# Mutating a nanobody against a DtxR-type protein

The target is an HTH dtxR-type domain-containing protein from Lachnospiraceae.

Target sequence: MKPYESHESEENYLEAILMLSLDHRKVRAIDIANMLGFSKPSVSIALKRLKEEGKVEVDEKGALTLTEHGLSIAQTTYEKHTVLTDVLVALGVNAYSASQDACRIEHVLSPESFGKIKDFYVKWKEGAYKK

Starting nanobody, numbered sequentially along the chain: EVQLVESGGGVVQPGGSLRLSCAASGFDLRLYRVYWYRQAAGIERELIAAIFLNGDLIYVDSVKGRFTISRDNSENTMYLQMNSLRAEDTGLYYCARDKPPDIDNPEYFFGPDSWGQGTLVTVSS

Predicted complex (target, then binder):
Amino acid sequence: MKPYESHESEENYLEAILMLSLDHRKVRAIDIANMLGFSKPSVSIALKRLKEEGKVEVDEKGALTLTEHGLSIAQTTYEKHTVLTDVLVALGVNAYSASQDACRIEHVLSPESFGKIKDFYVKWKEGAYKK
Amino acid sequence: EVQLVESGGGVVQPGGSLRLSCAASGFDLRLYRVYWYRQAAGIERELIAAIFLNGDLIYVDSVKGRFTISRDNSENTMYLQMNSLRAEDTGLYYCARDKPPDIDNPEYFFGPDSWGQGTLVTVSS
């Protein structure tokens, strides 16, 4: 569980908006609340802050979109999530646990550590698909 | 509709250069990991390079220093600059997009789910 009130918490909201957008659906506060398991009032407060910081835009019907700044943060967070999940499953962790653990880990890795993990991941993937 | 179209393949002498293009439509290259793979006759496709969402570039050892992947977001196109080509670089070159996440299913094991038709590179004297 990751409390929001830090950049870590903001990253989770931005990542959620990105992930839901890949389904080609309009993203609203309720979708974020359902995905993250937070109350709608808590999500509403966080989204107002993200809007004030220039990371999210909200249209007249409540649809959320990422600004260029918000997208950059979301892309990085999402990449950490997916790479870490894939690595953990390759190591034998079940998919649910791998995703949950990746979510906890993604916010604390240094850029150096994540870079090394990505390099290993690509090399591992090369071996897994060579045959 | 998701489409990936490779171009730029051809015949070149050892030591030569080629620039491959991968034009994407139906999705935004910035939102997906995208890859270059190659396939020599009689063997399975092999990953050679990747571009990650944040722009990080990863290469396998066999092409490091010779190949450069890049992305033009305004044209939604990925490129592979291939220098110092060798006979063993001969093959079909594919660009590929990673599988999108499934929010309702936490099993995210991904090889690519979308591929181009390939562009042939032949390195011969």
């Amino acid at each position: 569980m990751k409390p929001y009130e830090s950049h870590e918490s903001e990253e989770n909201y931005l990542e959620a908006i990105l992930m839901l957008s890949l389904d080609h659906r309009k993203v609203r506060a309720i979708d974020i609340a359902n995905m993250l398991g937070f109350s709608k009032p808590s999500v509403s407060i966080a989204l107002k802050r993200l809007k004030e910081e220039g990371k999210v835009e909200v249209d007249e019907k409540g649809a959320l979109t990422l600004t260029e700044h918000g997208l950059s943060i979301a892309q990085t967070t999402y990449e950490k999530h997916t790479v870490l999940t894939d690595v953990l499953v390759a190591l034998g962790v079940n998919a649910y646990s791998a995703s949950q653990d990746a979510c906890r880990i993604e916010h604390v890795l240094s850029p150096e550590s994540f870079g090394k993990i990505k390099d290993f991941y690509v090399k591992w993937k090369e071996g897994a698909y060579k045959k | 509709e998701v489409q990936l179209v490779e171009s730029g393949g051809g015949v070149v002498q050892p030591g030569g250069s080629l620039r491959l293009s991968c034009a994407a439509s139906g999705f935004d290259l910035r939102l997906y990991r995208v890859y270059w793979y190659r396939q020599a006759a009689g063997i399975e496709r092999e990953l050679i390079a990747a571009i990650f969402l944040n722009g990080d570039l990863i290469y396998v050892d066999s092409v490091k220093g010779r190949f450069t992947i890049s992305r033009d977001n305004s044209e939604n196109t990925m490129y592979l600059q291939m220098n110092s080509l060798r006979a063993e670089d001969t093959g079909l070159y594919y660009c590929a997009r990673d599988k999108p996440p499934d929010i309702d299913n936490p099993e995210y094991f991904f090889g690519p789910d979308s591929w181009g038709q390939g562009t042939l590179v032949t390195v011969s004297s």

All structures and outcomes here are computational predictions, not laboratory measurements.

## Variant 1

Arg30Asp in CDR1 and Pro101Tyr in CDR3 are together predicted to be harmful. One reverses a charge and the other replaces a rigid loop residue with a large aromatic. Neither design docks reliably, so contacts cannot explain the difference. The starting nanobody remains the parent.

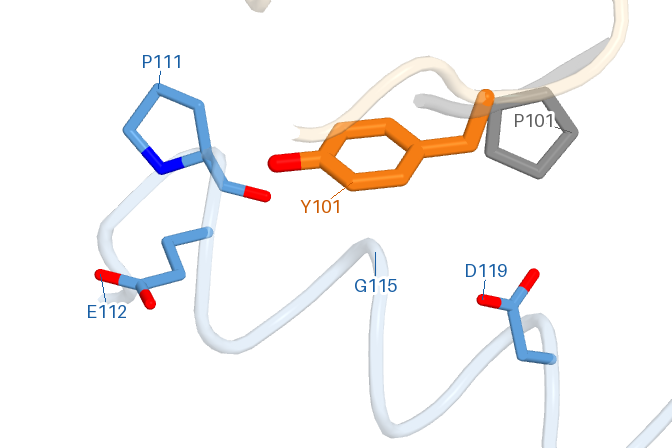
Pro101Tyr near target Pro111, Glu112 and Asp119, with the old binder laid onto the new pose (old side chain gray, new orange, target residues blue). The close-ups each come from a single predicted structure, whose polar contacts are dashed; the text goes by what most predictions agree on, which may be fewer bonds.

## Variant 2

With Asn54Lys in CDR2 and Gly111Ile in CDR3, the nanobody underperforms in silico. The pair adds a positive charge and restricts a flexible backbone position, but without a dependable pose the cause is unclear. Neither mutation is kept.

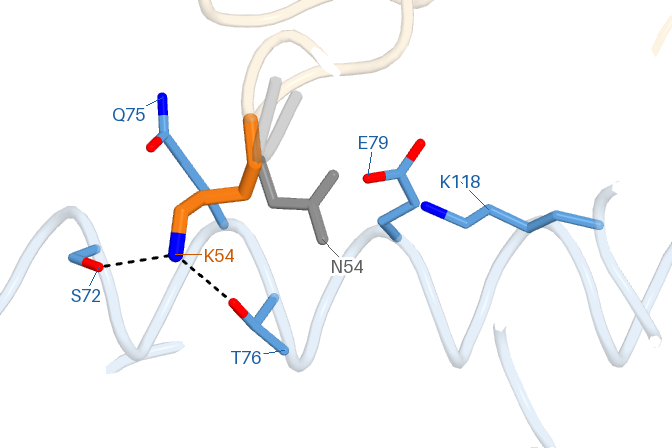
Asn54Lys beside target Gln75, Thr76, Glu79 and Lys118.

## Variant 3

Leu53His in CDR2 plus Pro106Leu in CDR3 is predicted to improve binding, and this variant becomes the parent.

A defined pose now emerges. Binder His53 rests against target Tyr78 and Glu79, with both backbone and side-chain hydrogen bonding to the glutamate, while binder Leu106 lies against target Tyr96. Unlike leucine, histidine can donate a side-chain hydrogen bond, which plausibly suits an acidic neighbor. Either mutation could account for the gain.

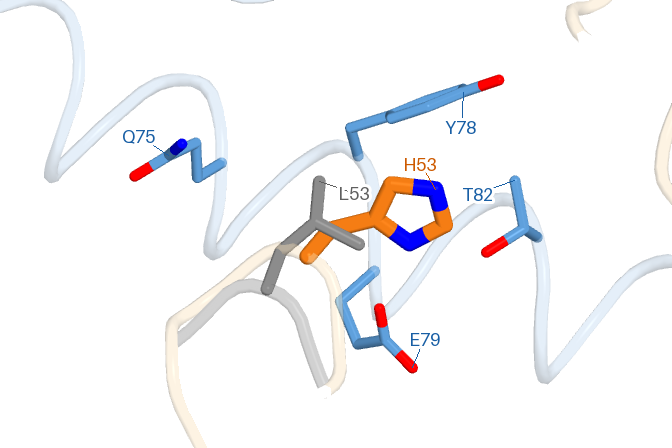
Leu53His among target Gln75, Tyr78, Glu79 and Thr82.

## Variant 4

The CDR2 pair Phe52Asp and Ile58Val is expected to reduce affinity sharply and is dropped. In the parent, Phe52 covers target Glu79 and Lys118, and Ile58 touches target Val122. The variant has no reliable pose. Aspartate would put negative charge beside Glu79, and both replacements offer less nonpolar surface.

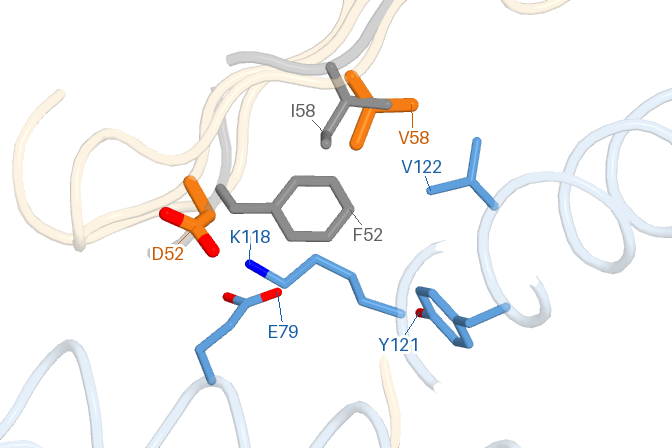
Phe52Asp and Ile58Val, laid onto the parent's pose, with target Glu79, Lys118 and Val122.

## Variant 5

After Tyr32Leu in CDR1 and Gly111Asp in CDR3, the modelled interface deteriorates badly, so the parent stays. Its Tyr32 leans on target Leu22 and its Gly111 just grazes target Tyr129, whereas the variant's placement is uncertain. Leucine may lack the ring's reach, or the loop may not accept a charged residue in place of glycine.

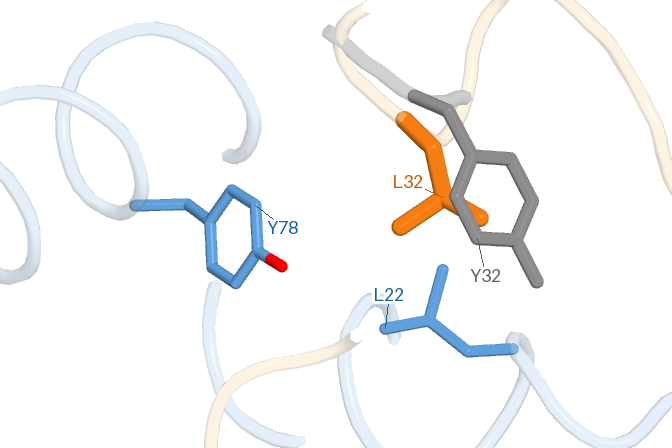
Tyr32Leu next to target Leu22 and Tyr78.

## Variant 6

Arg33Pro in CDR1 with His53Phe in CDR2 is predicted to impair binding severely and is set aside. The parent's Arg33 forms a salt bridge with target Glu79 and hydrogen bonds to target Thr82 and Tyr121, and its His53 also bonds to Glu79. Neither new side chain can donate a hydrogen bond, which probably explains why no clear pose survives.

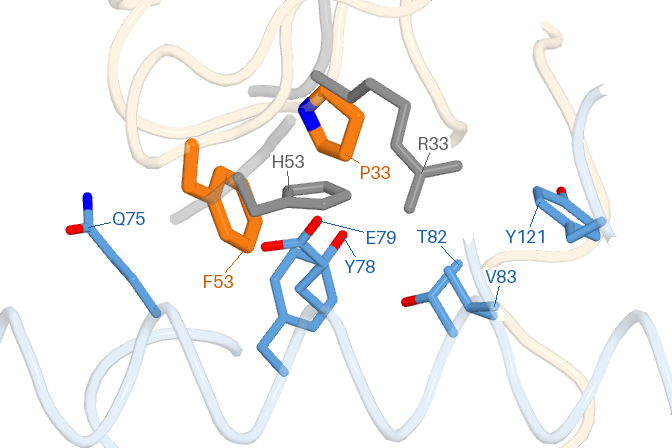
His53Phe and Arg33Pro facing target Tyr78, Glu79, Thr82 and Tyr121.

## Variant 7

Combining Arg33Gly in CDR1 with Phe52Ser in CDR2 is predicted to be very harmful, and the parent is retained. The mutations remove the arginine's salt bridge to target Glu79 and the ring that lies across Glu79 and Lys118. Such small replacements would probably leave this patch unfilled, and docking becomes unreliable.

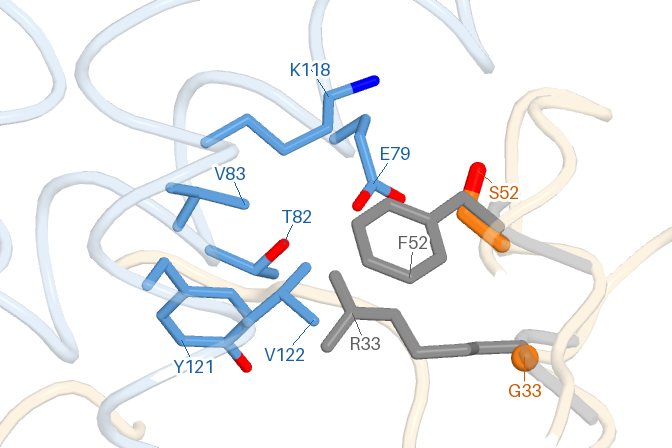
Arg33Gly and Phe52Ser, laid onto the parent's pose, near target Glu79, Thr82 and Lys118.

## Variant 8

The variant carrying Ile58Met in CDR2 and Leu106Thr in CDR3 underperforms in silico and is not kept. In the parent, Ile58 meets target Val122 and Leu106 meets target Tyr96. Methionine is more flexible and threonine is smaller and more polar, so either could loosen this packing. No convincing pose remains to distinguish them.

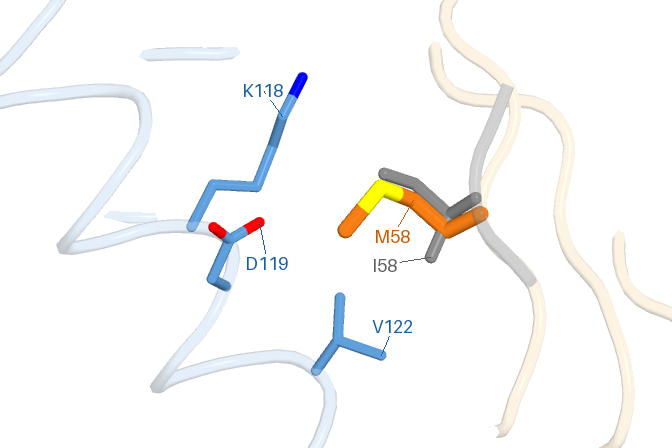
Ile58Met near target Lys118, Asp119 and Val122.

## Variant 9

Arg33Pro and Tyr35Arg in CDR1, with Asp56Asn in CDR2, are expected to reduce affinity and are discarded. They remove the charges that pair binder Arg33 with target Glu79 and binder Asp56 with target Lys118, a likely reason the pose becomes uncertain. Binder Tyr35 has no consistent target contact, and arginine there does not make up the loss.

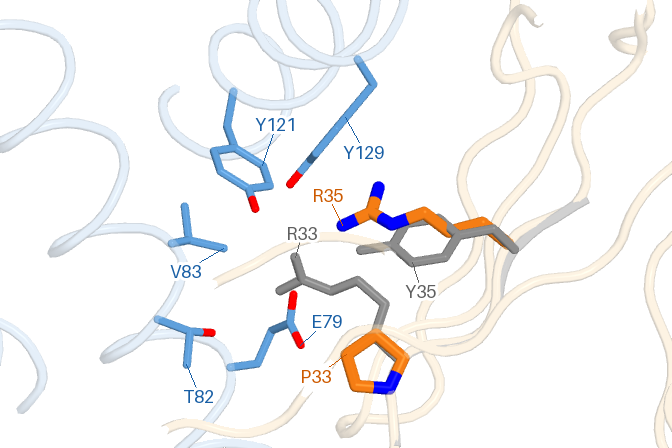
Arg33Pro and Tyr35Arg, laid onto the parent's pose, with target Glu79, Tyr121 and Tyr129.

## Variant 10

Arg30Ala, Phe52Trp and Phe110Asn, one in each CDR, are predicted to impair binding greatly, leaving the parent unchanged. Its Arg30 makes a salt bridge to target Glu68, which alanine cannot, and a backbone hydrogen bond to target Gln75. Tryptophan may be too bulky against target Glu79 and Lys118. Binder Phe110 has no persistent contact in this parent, so its part in the loss of a clear pose is unexplained.

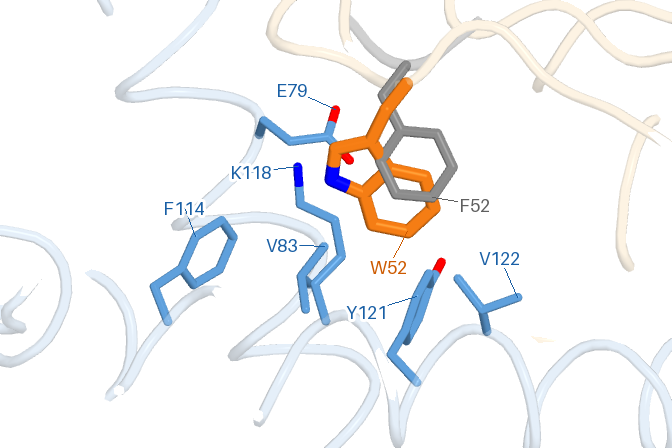
Phe52Trp, laid onto the parent's pose, among target Glu79, Lys118, Tyr121 and Val122.

## Variant 11

With Asp28Thr in CDR1 and Tyr108Phe and Phe109Tyr in CDR3, the modelled interface improves. All three pass into the new parent.

Binder Tyr108 touches target Met19 and Ser99, whereas Phe108 sits against target Met19, His81 and Thr82. Losing the hydroxyl may let the ring settle between these helical residues. Binder Tyr109 only brushes Thr82, where Phe109 packs more fully, and position 28 makes no steady contact in either design.

The pose also shifts. Binder Phe52 gains contact with target Val122, His53 with target Gln75 and Phe110 with target Val83, while binder Tyr37 leaves target Tyr129 and Asn54 leaves target Glu79. No single mutation can take the credit.

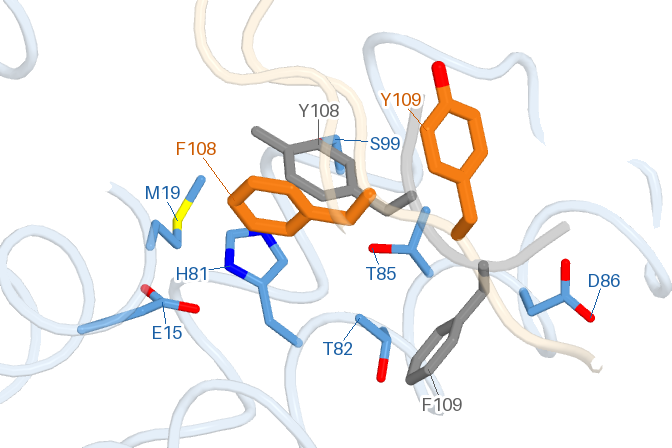
Tyr108Phe and Phe109Tyr with target Met19, His81, Thr82 and Ser99.

## Variant 12

Tyr32Val in CDR1, with Asp56Asn and Tyr59Lys in CDR2, underperforms heavily in silico and is dropped. Valine may fall short of target Leu22, which the tyrosine reaches, and neutral asparagine cannot keep the salt bridge to target Lys118. Binder Tyr59 has no regular target contact. The variant cannot be placed with confidence.

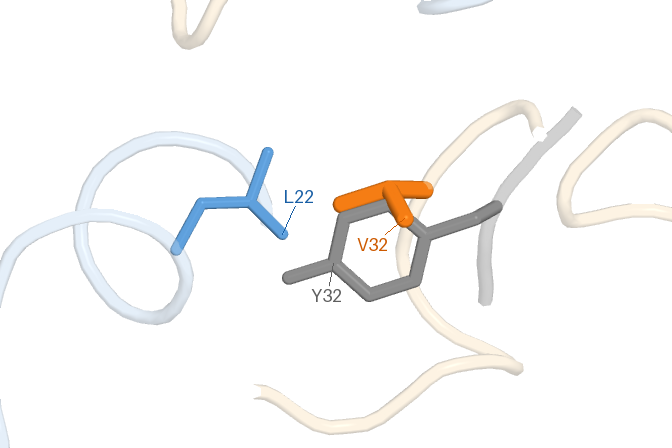
Tyr32Val beside target Leu22.

## Variant 13

Arg30Gln in CDR1 and Tyr109Arg in CDR3 are expected to reduce affinity substantially, so the parent stands. Its Arg30 pairs with target Glu68, lies along Leu71 and makes a backbone hydrogen bond to Gln75. The variant loses its defined pose, perhaps because glutamine, like alanine earlier, lacks the positive charge. Replacing the ring that skims target Thr82 with arginine may also contribute.

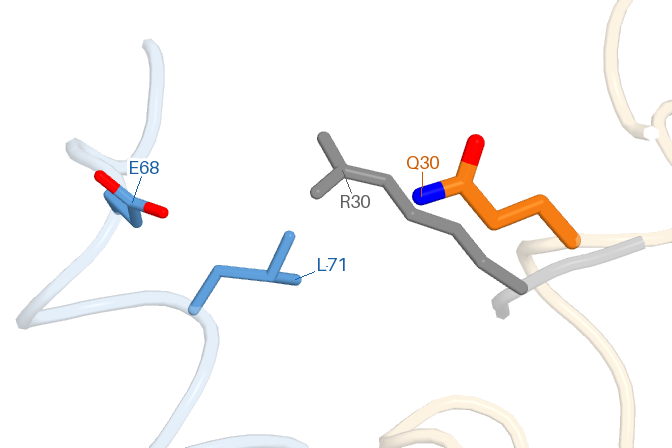
Arg30Gln near target Glu68 and Leu71.

## Variant 14

Ile58Tyr in CDR2 and Glu107Tyr in CDR3 are expected to enhance affinity greatly, making this the new parent.

Binder Tyr58 keeps the isoleucine's contact with target Val122. Binder Glu107 has no stable partner, but Tyr107 nestles against target Thr85, Ala95 and Ser99, small uncharged residues that plausibly suit a ring better than a carboxylate. New hydrogen bonds involving backbone atoms link binder Gly26 to target His24, Tyr32 to target Leu22, and Leu106 to target Ser99. The contacts point toward position 107, although neither mutation is tested alone.

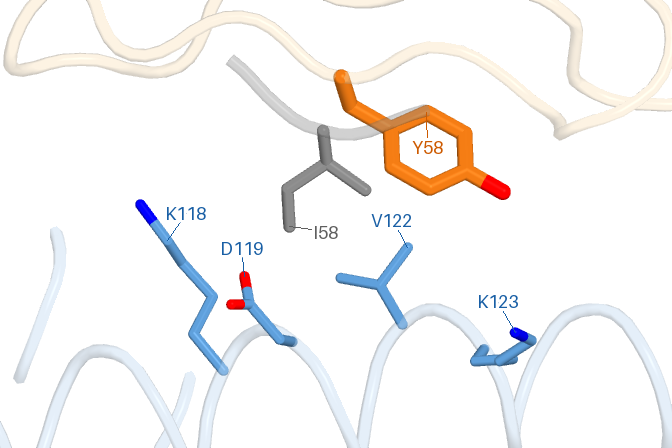
Ile58Tyr with target Lys118, Asp119, Val122 and Lys123.

## Variant 15

Phe27Gln and Tyr32Leu in CDR1, plus Pro101Tyr in CDR3, are predicted to be very harmful and are not kept. The parent's Phe27 makes only glancing contact with target His24, but its Tyr32 both packs against target Leu22 and bonds to that residue's backbone. Its Pro101 fits against target Met19, Leu22 and Tyr78. Losing the hydroxyl at 32 or crowding the proline's site could explain why docking becomes uncertain.

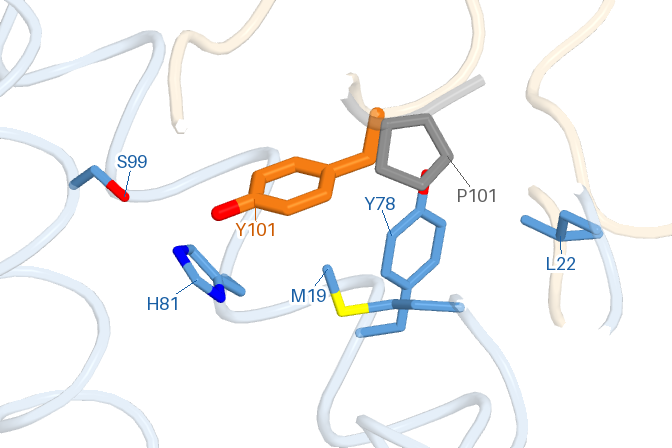
Pro101Tyr among target Met19, Leu22 and Tyr78.

## Variant 16

With Tyr58Met in CDR2 and Ile103Tyr and Phe108Tyr in CDR3, the modelled interface deteriorates severely, and the parent is retained. Its Tyr58 contacts target Val122, Ile103 meets target Met19 and Leu20, and Phe108 is surrounded by target Glu15, Met19, Tyr78, His81 and Thr82. Extra bulk and hydroxyls may disturb this packing. Earlier designs dock with Tyr108, though, so that mutation alone need not explain the loss of a reliable pose.

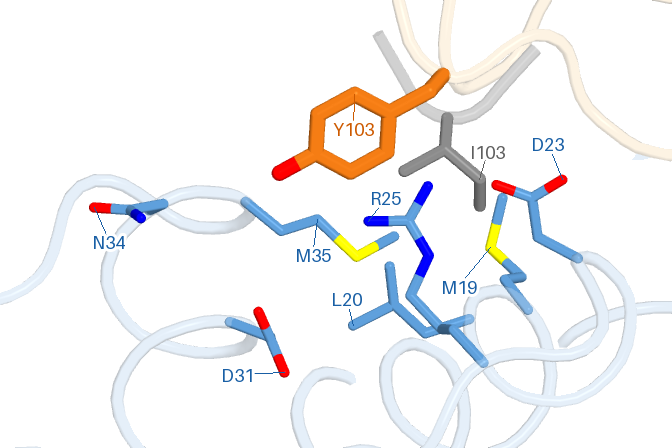
Ile103Tyr near target Met19, Leu20, Asp23 and Met35.

## Variant 17

Gly26Tyr in CDR1, with Ile103Met and Phe110Val in CDR3, is predicted to impair binding markedly and is discarded. In the parent, Phe110 spans target Thr82, Val83, Asp86, Tyr121 and Lys125, a surface that valine is probably too small to cover. The other mutations may disturb Gly26's backbone hydrogen bond to target His24 and Ile103's fit against target Met19 and Leu20. The variant has no settled pose.

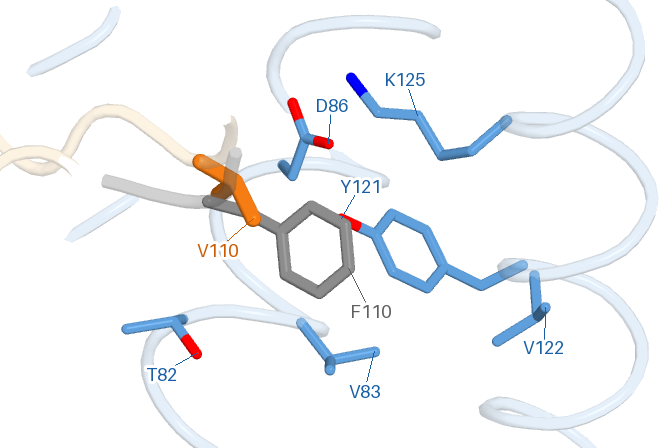
Phe110Val facing target Thr82, Val83, Asp86, Tyr121 and Lys125.

## The best design and what the target favors

Variant 14 is the best design overall. It carries Asp28Thr, Leu53His, Ile58Tyr, Pro106Leu, Glu107Tyr, Tyr108Phe and Phe109Tyr. It far outperforms the starting nanobody in silico, although its predicted interface is only moderately confident.

Final sequence: EVQLVESGGGVVQPGGSLRLSCAASGFTLRLYRVYWYRQAAGIERELIAAIFHNGDLYYVDSVKGRFTISRDNSENTMYLQMNSLRAEDTGLYYCARDKPPDIDNLYFYFGPDSWGQGTLVTVSS

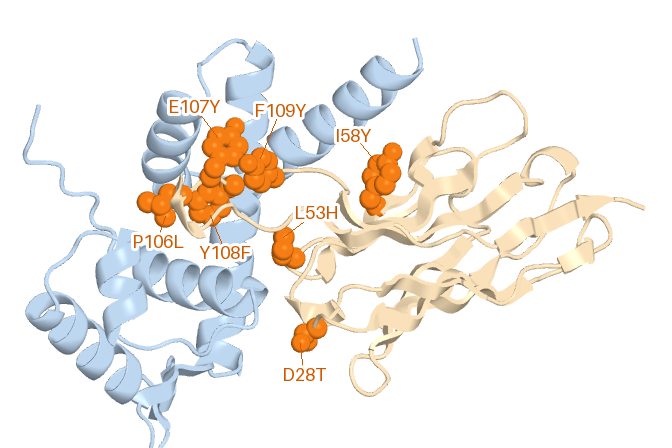
The final complex, with the target pale blue, the binder pale orange and side chains that differ from the start as orange spheres.

On this mostly helical site, the predictions favor complementary charges in CDR1 and CDR2: Arg30 for target Glu68, Arg33 for target Glu79 and Asp56 for target Lys118. Rings pack around these pairs, with Phe52 and His53 against target Glu79, Tyr58 against target Val122 and Tyr32 against target Leu22.

In CDR3, they favor nonpolar, nonaromatic residues at 101 and 103, near target Met19, and leucine at 106, which ends up against target Met35. Aromatics suit 107, 108 and 110, which together cover the target helix from Tyr78 to Asp86 and its neighbors.

Because the mutations come in groups, each positional preference is an inference. Taken together, the predictions argue against neutralizing the salt bridges, shrinking the rings at 32, 52 or 110, and adding bulk at 52, 101 or 103.